Substitutions in a minibinder against ribonuclease P protein

The surface this binder covers on the ribonuclease P protein component of Synechocystis sp. spans helices, strands and loops, and it mixes aromatic side chains with many lysines and arginines. The binder is a helical protein of 93 residues. Every structure and outcome here is computed, and none comes from a laboratory measurement.

Target sequence: MGLPKTLRLKHWQDFQTVYQQGKRHRHSNLLMRVLGDRQADHSRFGITVSQKVSKKATVRNRLKRQIRAVINHFQPQIKPGFDVVIIVLPQGIGCNYERFLRELEQLFSQAGIIDHGHSRNHLL

Starting binder sequence: MKKKLKKYKKKFKKAFKKAGLYSKKVEKDADRFFDQAEDIFNTGASDQEIEDRIFLDFMEVFAELFVADDKKSKKLFKKLIKLIKEMFKEIMQ

Folding the sequences together gives this model.
């Protein structure tokens, strides 16, 4: 499943703006840059996978699909007005959906994209 | 088109050298990027699609520049983006 069209960063200029102006957040296997508080009614996500993870596009696309699935999982909680670029780092080749889910929950919470979800007593 | 791609590959490598970030790895990454760029230009896709694909590919090949937080890497990233824009205009005009 891919991201809805409204949730995608489409054009390279948007990626460049996030790179130059966005705040950097890093976890073990992911780096995220976030440009927040934009006057928009939704948030947009771009996903890149370092070619050092794999030179094969099929492998990189599989990892991108896993990250998109995680974003879709959090969609009800995602606040509007963020442009986000997520990078899978070379050590991330071994990550599965569960690991990306955990890392992105922490990154999204740290950046203010979602509210804190620290307890299993809290519902999404 | 091969002549123009060779010209910009040289400019890419020179920019890395001036930044003090050139290596054999960068040399191979640049060769790979420009080989992939040639394939993208030859797809017959729209100008916008070609431009977006080339910049996305650049970001994935040189992801270390996007990860890095130092001034040298940021300055180099801006220079390389400028070179890609110039290359696109020269090839696609």
């Amino acid at each position: 499943m891919g991201l809805p069209k409204t949730l995608r960063l489409k054009h390279w200029q948007d990626f460049q703006t996030v790179y130059q102006q966005g705040k950097r957040h890093r976890h073990s296997n992911l780096l995220m840059r976030v440009l927040g508080d934009r006057q928009a009614d939704h948030s947009r996500f771009g996903i890149t996978v370092s070619q050092k993870v794999s030179k094969k596009a099929t492998v990189r696309n599989r990892l991108k699909r896993q990250i998109r699935a995680v974003i879709n999982h959090f969609q009800p909680q995602i606040k509007p007005g963020f442009d986000v670029v997520i990078i899978v780092l070379p050590q991330g080749i071994g990550c599965n959906y569960e690991r990306f889910l955990r890392e992105l929950e922490q990154l999204f919470s740290q950046a203010g994209i979602i509210d804190h979800g620290h307890s299993r007593n809290h519902l999404l | 088109m091969k002549k123009k791609l060779k010209k910009y590959k040289k400019k890419f490598k020179k920019a890395f050298k001036k930044a003090g970030l050139y290596s054999k790895k960068v040399e191979k990454d640049a060769d790979r990027f420009f080989d992939q760029a040639e394939d993208i230009f030859n797809t017959g896709a729209s100008d916008q699609e070609i431009e977006d694909r080339i910049f996305l590919d650049f970001m994935e090949v040189f992801a270390e520049l996007f990860v890095a937080d130092d001034k040298k890497s940021k300055k180099l990233f801006k220079k390389l983006i400028k070179l890609i824009k110039e290359m696109f205009k020269e090839i696609m005009q």

Each round alters the current lead, meaning the best design so far, and is judged against it. Substitutions always refer to the binder.

Round 1. Problem: Does F55V do anything to binding at all? Solution: Not really, it is predicted to be neutral. In the binder's third helix, phenylalanine rests against target W12, and valine does the same. The smaller hydrophobic side chain appears sufficient for this contact. The starting design remains the current lead.

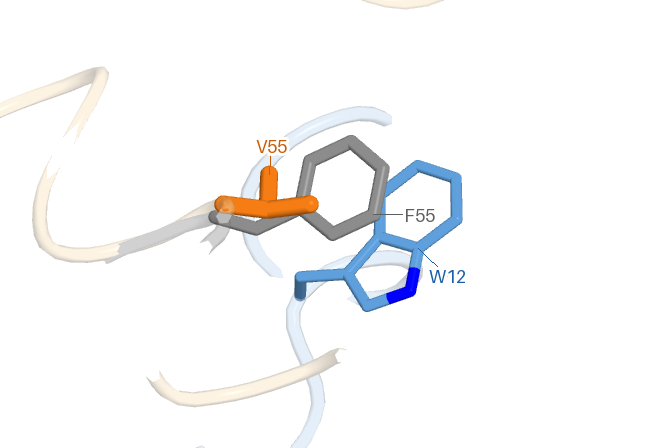
F55V beside target W12, with the old side chain in gray, the new one in orange and the target in blue. The close-ups each come from a single predicted structure, whose polar contacts are dashed; the description keeps to bonds found in a majority of the models.

Round 2. Problem: Does I81K help or harm binding? Solution: It harms predicted binding and is dropped. Lysine, in the fifth helix, still touches target W12 as isoleucine did, but the binder shifts. Binder E60 loses its salt bridge to target R60 and its backbone hydrogen bond to target Q51, and binder L65 loses its bond to target Y19. A charge may sit poorly at this hydrophobic contact.

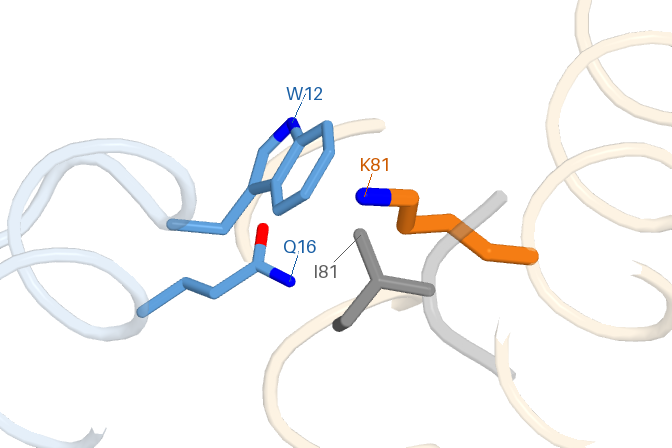
I81K with target W12 and Q16.

Round 3. Problem: Predict the effect of A68I on complex formation. Solution: Complex formation is predicted to be unaffected. This loop alanine only grazes target Y19 and R33, and isoleucine finds no lasting contact, so the added bulk seems to go unused. The current lead stands.

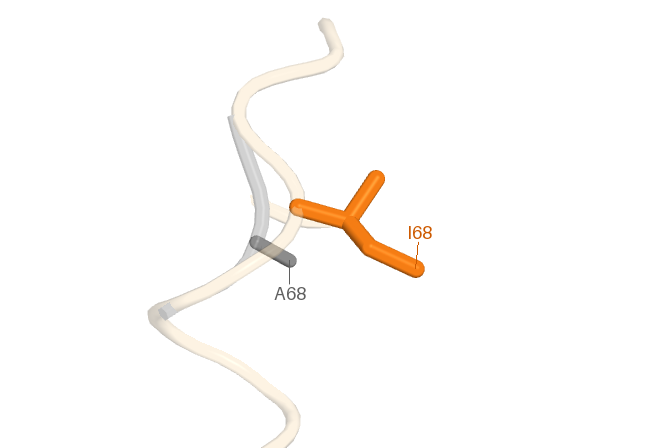
A68I, with no target residue near enough to be drawn.

Round 4. Problem: Does K25E make any difference to binding? Solution: Yes, it is predicted to strengthen it. The lysine in the second helix hardly reaches target K52, whereas glutamate lies against it and forms a salt bridge. Binder Q36 also gains a hydrogen bond to target Q51. Replacing a like charge with an opposite one probably accounts for the gain, and this variant becomes the current lead.

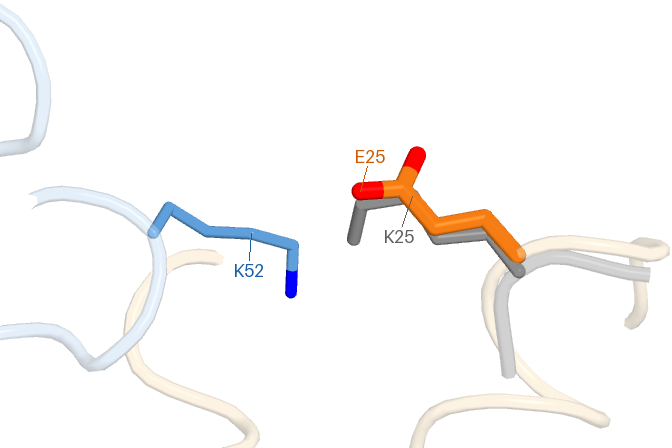
K25E beside target K52.

Round 5. Problem: Say plainly whether E25Y/E60L/K74L helps or harms binding. Solution: It harms predicted binding severely and is discarded. In the current lead, binder E25 pairs with target K52, binder E60 in the third helix pairs with target R60 and K64, and binder K74 in the fifth just brushes target Y19. The variant cannot be placed reliably on the target, so its contacts are unknown. Removing acids that face a basic surface is a plausible cause, but no single substitution can be blamed.

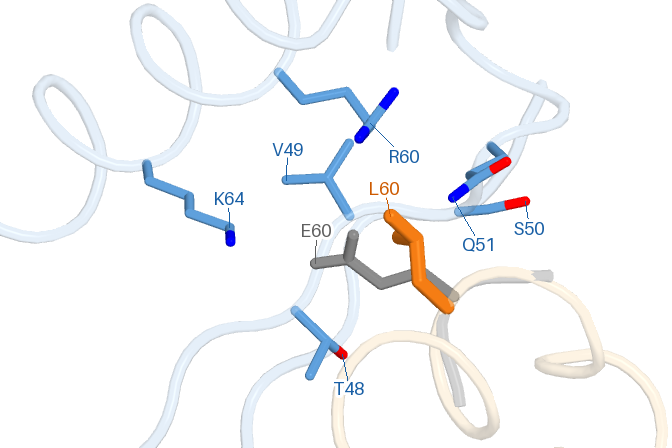
E60L, with the variant overlaid on the earlier pose, among target T48, V49, S50, Q51, R60 and K64.

Round 6. Problem: What should I81Y do to complex formation? Solution: Complex formation is predicted to be disfavoured. Isoleucine lightly touches target W12 and Q16 in the current lead, and tyrosine presses more fully against them. However, binder E25 stops packing against target K52, and binder Q36 loses its bond to target Q51. The bulky ring may disturb the fit elsewhere, and isoleucine stays.

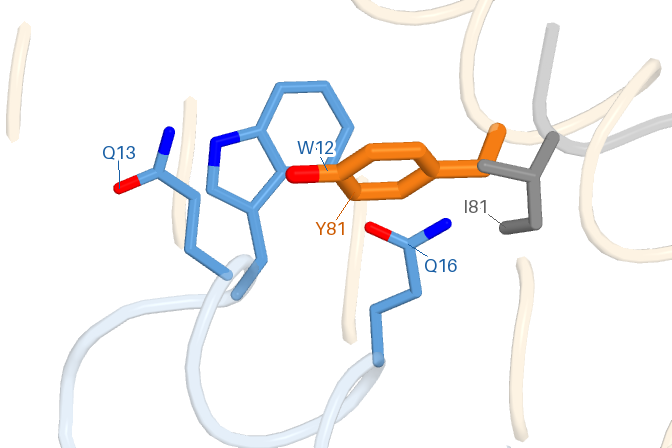
I81Y with target W12, Q13 and Q16.

Round 7. Problem: Does D69N change binding at all? Solution: Not really, the prediction is about the same. Aspartate and asparagine in this binder loop each lean on target R24, which suggests that the contact does not depend on charge in this design. The substitution is not kept.

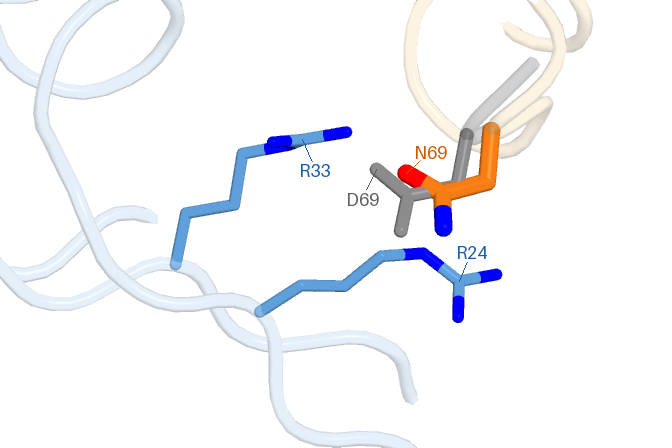
D69N beside target R24 and R33.

Round 8. Problem: Is Q48I a help or a harm to binding? Solution: Neither, as modelled. Glutamine in the third helix packs against target H11 and hydrogen bonds to it, while isoleucine scarcely reaches it. That bond appears dispensable, although hydrogen bonds elsewhere also rearrange. The current lead is unchanged.

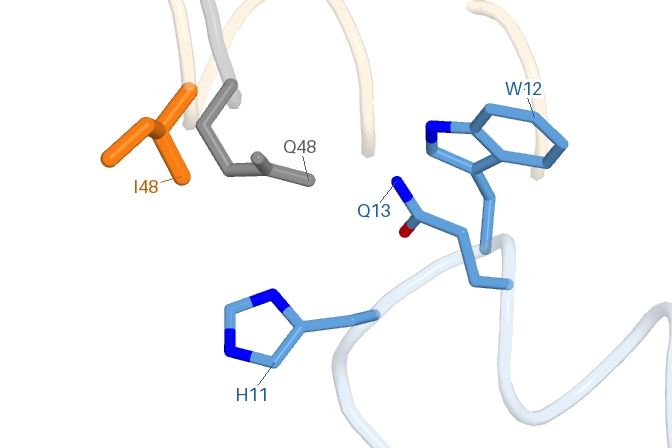
Q48I with target H11, W12 and Q13.

Round 9. Problem: Predict how E51L affects complex formation. Solution: It is predicted to leave complex formation unaffected. In the third helix, glutamate's hydrogen bond to target W12 gives way to leucine packing against the same ring. One interaction may compensate for the other, and the variant is not adopted.

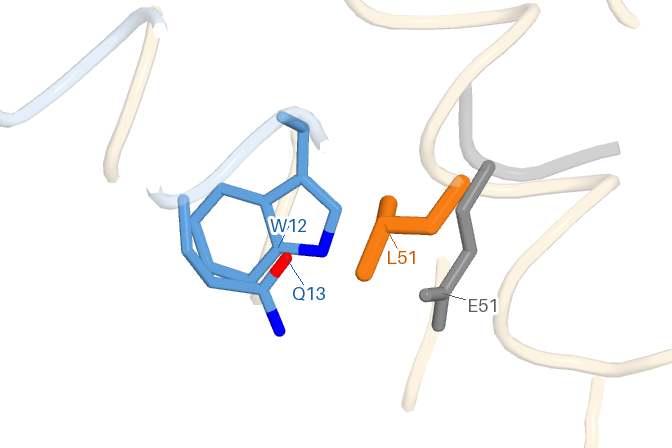
E51L beside target W12 and Q13.

Round 10. Problem: Does Q48N do anything to binding? Solution: No, it is computed to be neutral. Asparagine is shorter than glutamine and gives up both the hydrogen bond and the packing with target H11. This again suggests that the contact contributes little, and the current lead stays.

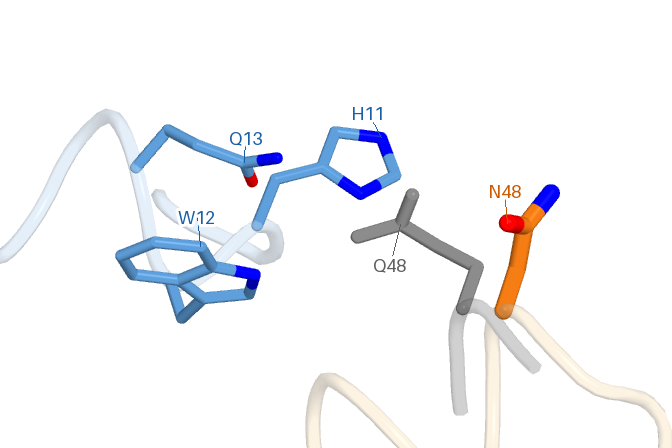
Q48N with target H11, W12 and Q13.

Round 11. Problem: Does R32P/V61L/F66L help or harm binding? Solution: Neither, really, in the prediction. Proline in the second helix loses arginine's hydrogen bond to target Q51 but removes a positive charge near target K52 and K55. Binder L61 touches target Q51 less than valine did. In the fourth helix, binder L66 keeps target Y19, loses packing with target R33, V85 and I87, and moves its backbone bond from R33 to target R24. Binder D29 gains a salt bridge to target K55. Gains and losses may cancel, and the set is not kept.

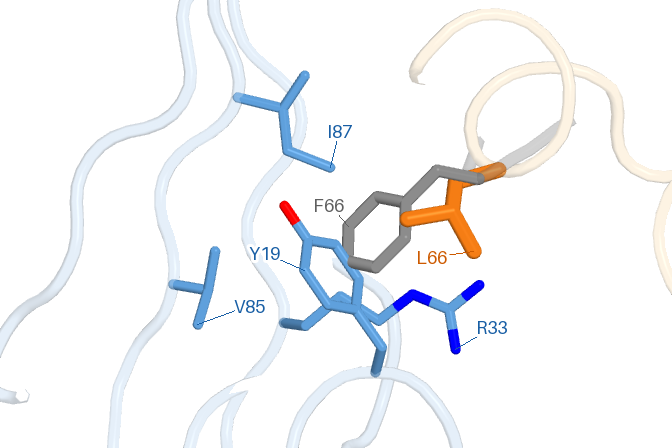
F66L with target Y19, R33, V85 and I87.

Round 12. Problem: What is the outcome of Q48S for complex formation? Solution: No real change is predicted. Serine only skims target H11, where glutamine made a hydrogen bond. With isoleucine, asparagine and serine all tolerated, binder position 48 looks permissive. The current lead keeps its glutamine.

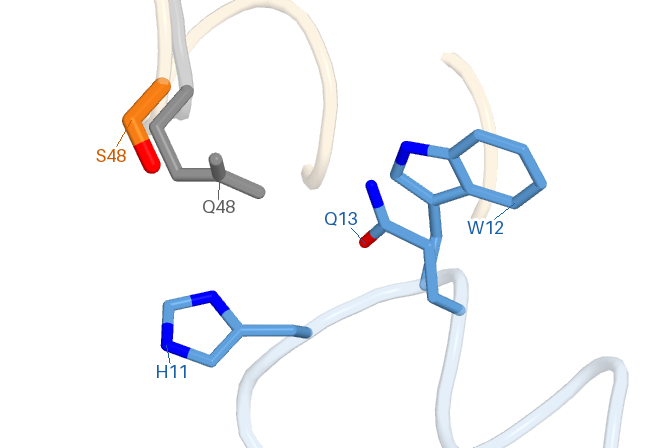
Q48S with target H11, W12 and Q13.

Round 13. Problem: Does A68M have any effect on binding? Solution: Not really, it is expected to be neutral. Methionine makes the same glancing contact with target Y19 and R33 as alanine. As with isoleucine, a larger hydrophobic group seems to find nothing to fill from this loop, and alanine stays.

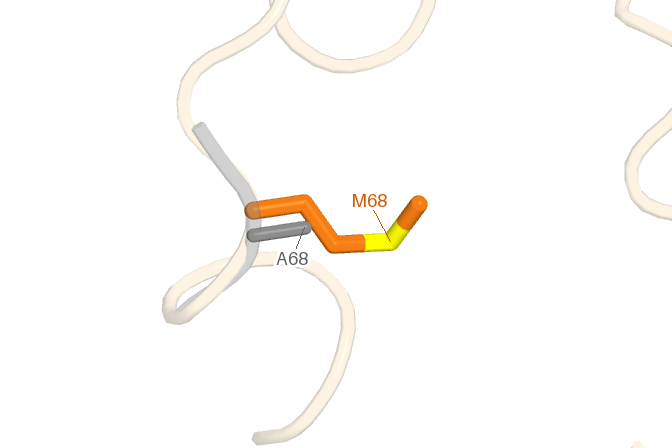
A68M, with no target residue close enough to be shown.

Round 14. Problem: Say whether E60N helps or harms binding. Solution: It harms predicted binding and is rejected. Asparagine preserves the hydrogen bonds to the backbone of target V49 and Q51. It loses the salt bridges to target R60 and K64, along with packing against target T48 and V49. Hydrogen bonding alone apparently cannot replace glutamate's charge and reach.

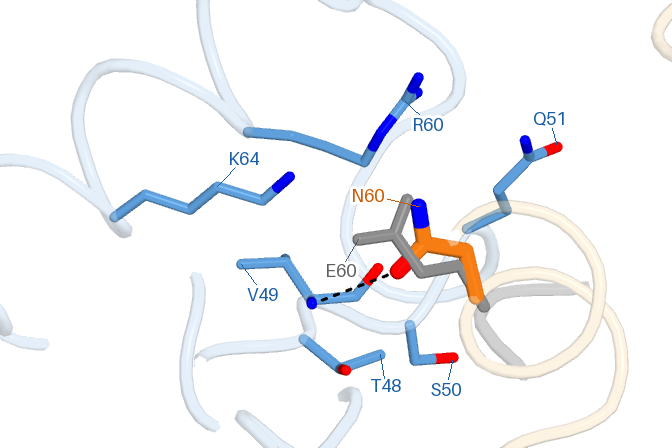
E60N among target T48, V49, S50, Q51, R60 and K64.

Round 15. Problem: Predict the effect of E60H on complex formation. Solution: Complex formation is predicted to be strongly disfavoured. Histidine still fits against target T48 and V49 and bonds to the V49 backbone, but the salt bridges and the backbone bond to target Q51 disappear. Packing without the negative charge seems insufficient, and the lost backbone bond may help explain why the drop is so large. Glutamate stays.

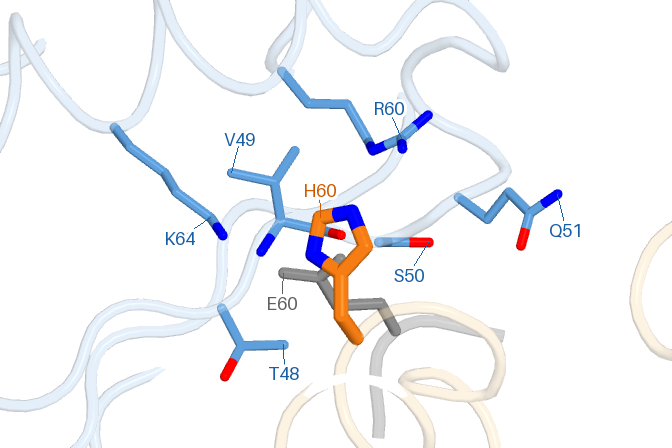
E60H among target T48, V49, S50, Q51, R60 and K64.

Round 16. Problem: Does F77R do anything to binding at all? Solution: Yes, it is predicted to strengthen it greatly. Phenylalanine in the fifth helix rests on target Y19, while arginine gives up that packing and lies near the like charge of target R33. These contacts do not explain the gain. An indirect effect is possible, since binder M59 now reaches target Y19 and binder V67 replaces binder F66 against target I87. This variant becomes the current lead.

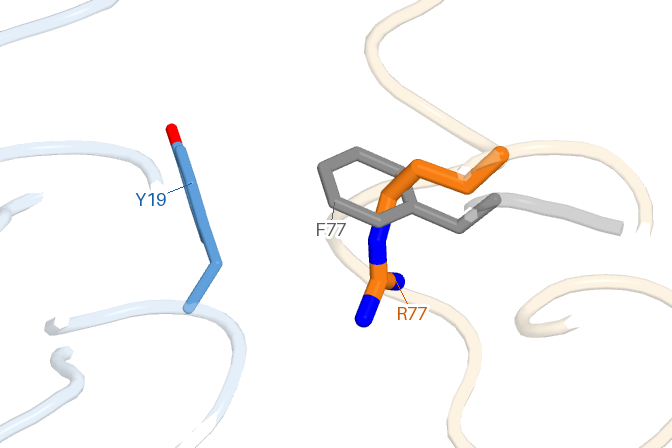
F77R beside target Y19.

Round 17. Problem: Is D52L helpful or harmful to binding? Solution: Harmful, according to the prediction. Aspartate in the third helix hydrogen bonds to target H11 and to the backbone of target W12. Leucine's side chain can do neither and settles against target F15 instead. The hydrophobic contact apparently fails to repay the lost polar ones, and aspartate is retained.

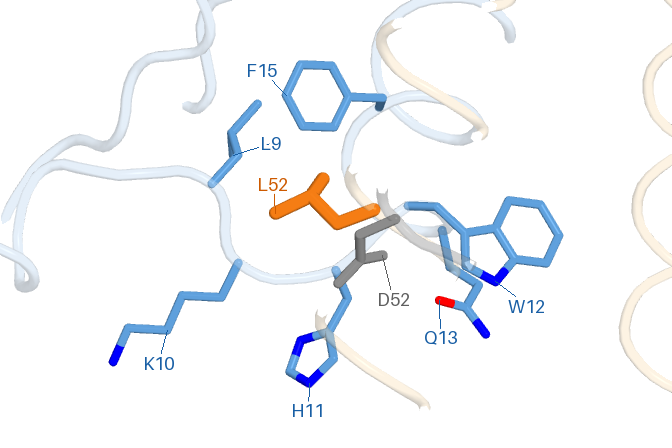
D52L among target L9, K10, H11, W12, Q13 and F15.

Round 18. Problem: How should E60M affect complex formation? Solution: Complex formation is predicted to be disfavoured. Methionine keeps the backbone bond to target Q51 and lies along target Q51 and R60, but it forms no salt bridge and leaves target T48 and V49. A long, flexible side chain thus seems no substitute for the acid. The current lead stands.

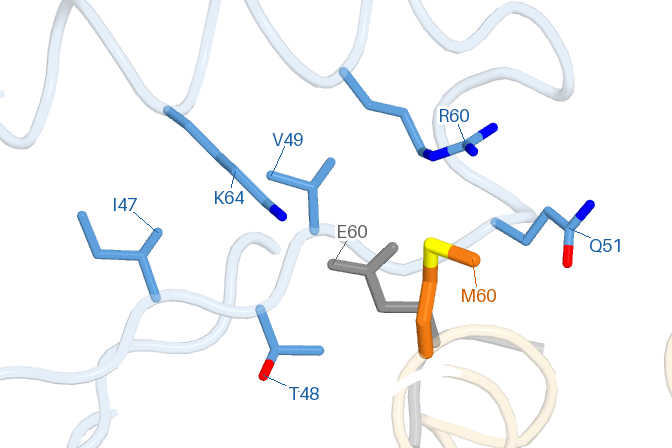
E60M among target I47, T48, V49, Q51, R60 and K64.

Round 19. Problem: Does E51L/F55V/K78N make any difference to binding? Solution: Yes, it is predicted to strengthen it, and the set is kept. Binder L51 and V55 maintain packing against target W12, though glutamate's hydrogen bond is lost. In the fifth helix, lysine had only grazed target Q20, whereas asparagine hydrogen bonds to target Q16 and Q20, as amides readily do with one another. Binder L56 also joins the packing on target W12. E51L and F55V were each neutral in earlier designs, but K78N is never tested alone, so the credit belongs to the combination.

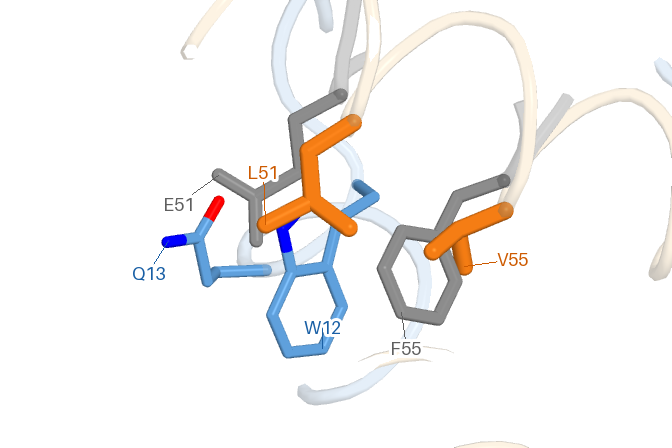
E51L/F55V with target W12 and Q13.

The best design overall comes from round 19. It carries K25E/E51L/F55V/F77R/K78N and is predicted to bind far better than the starting design, with a confidently modelled interface.

Final binder sequence: MKKKLKKYKKKFKKAFKKAGLYSKEVEKDADRFFDQAEDIFNTGASDQEILDRIVLDFMEVFAELFVADDKKSKKLRNKLIKLIKEMFKEIMQ

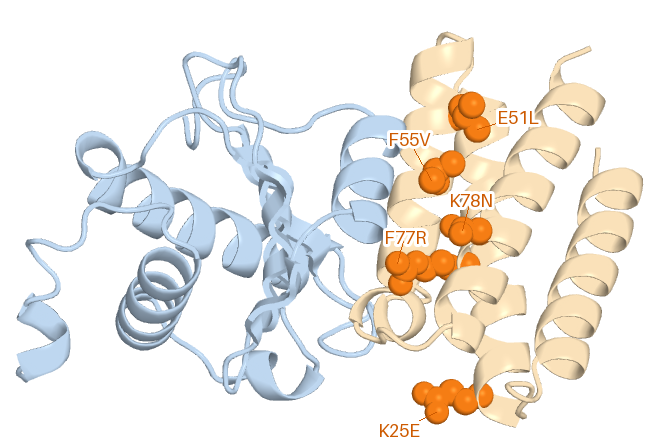
The whole final complex, with the target in pale blue, the binder in pale orange and the side chains that differ from the start as orange spheres.

What does this target want from a binder? The predictions favour acidic side chains facing its basic residues. The clearest case is glutamate at binder position 60, which pairs with target R60 and K64 while fitting against target T48 and V49. Glutamate at binder position 25 suits target K52, and aspartate at binder position 52 supplies hydrogen bonds to target H11 and the W12 backbone.

Around target W12, F15 and Y19, the favoured design places hydrophobic side chains, namely binder L51, V55, L56, M59, F66 and I81, although positions 51 and 55 accept alternatives. The predictions strongly prefer arginine to phenylalanine at binder position 77. It hydrogen bonds to the backbone of target Y19 in the final complex, but the reason for its advantage remains uncertain. Asparagine at binder position 78, facing target Q16 and Q20, is part of a favoured combination.

The predictions argue against replacing binder E60 with asparagine, histidine or methionine, putting leucine in place of binder D52, or putting lysine or tyrosine in place of binder I81. Binder positions 48, 68 and 69 tolerate the substitutions tried, with no predicted gain from any of them.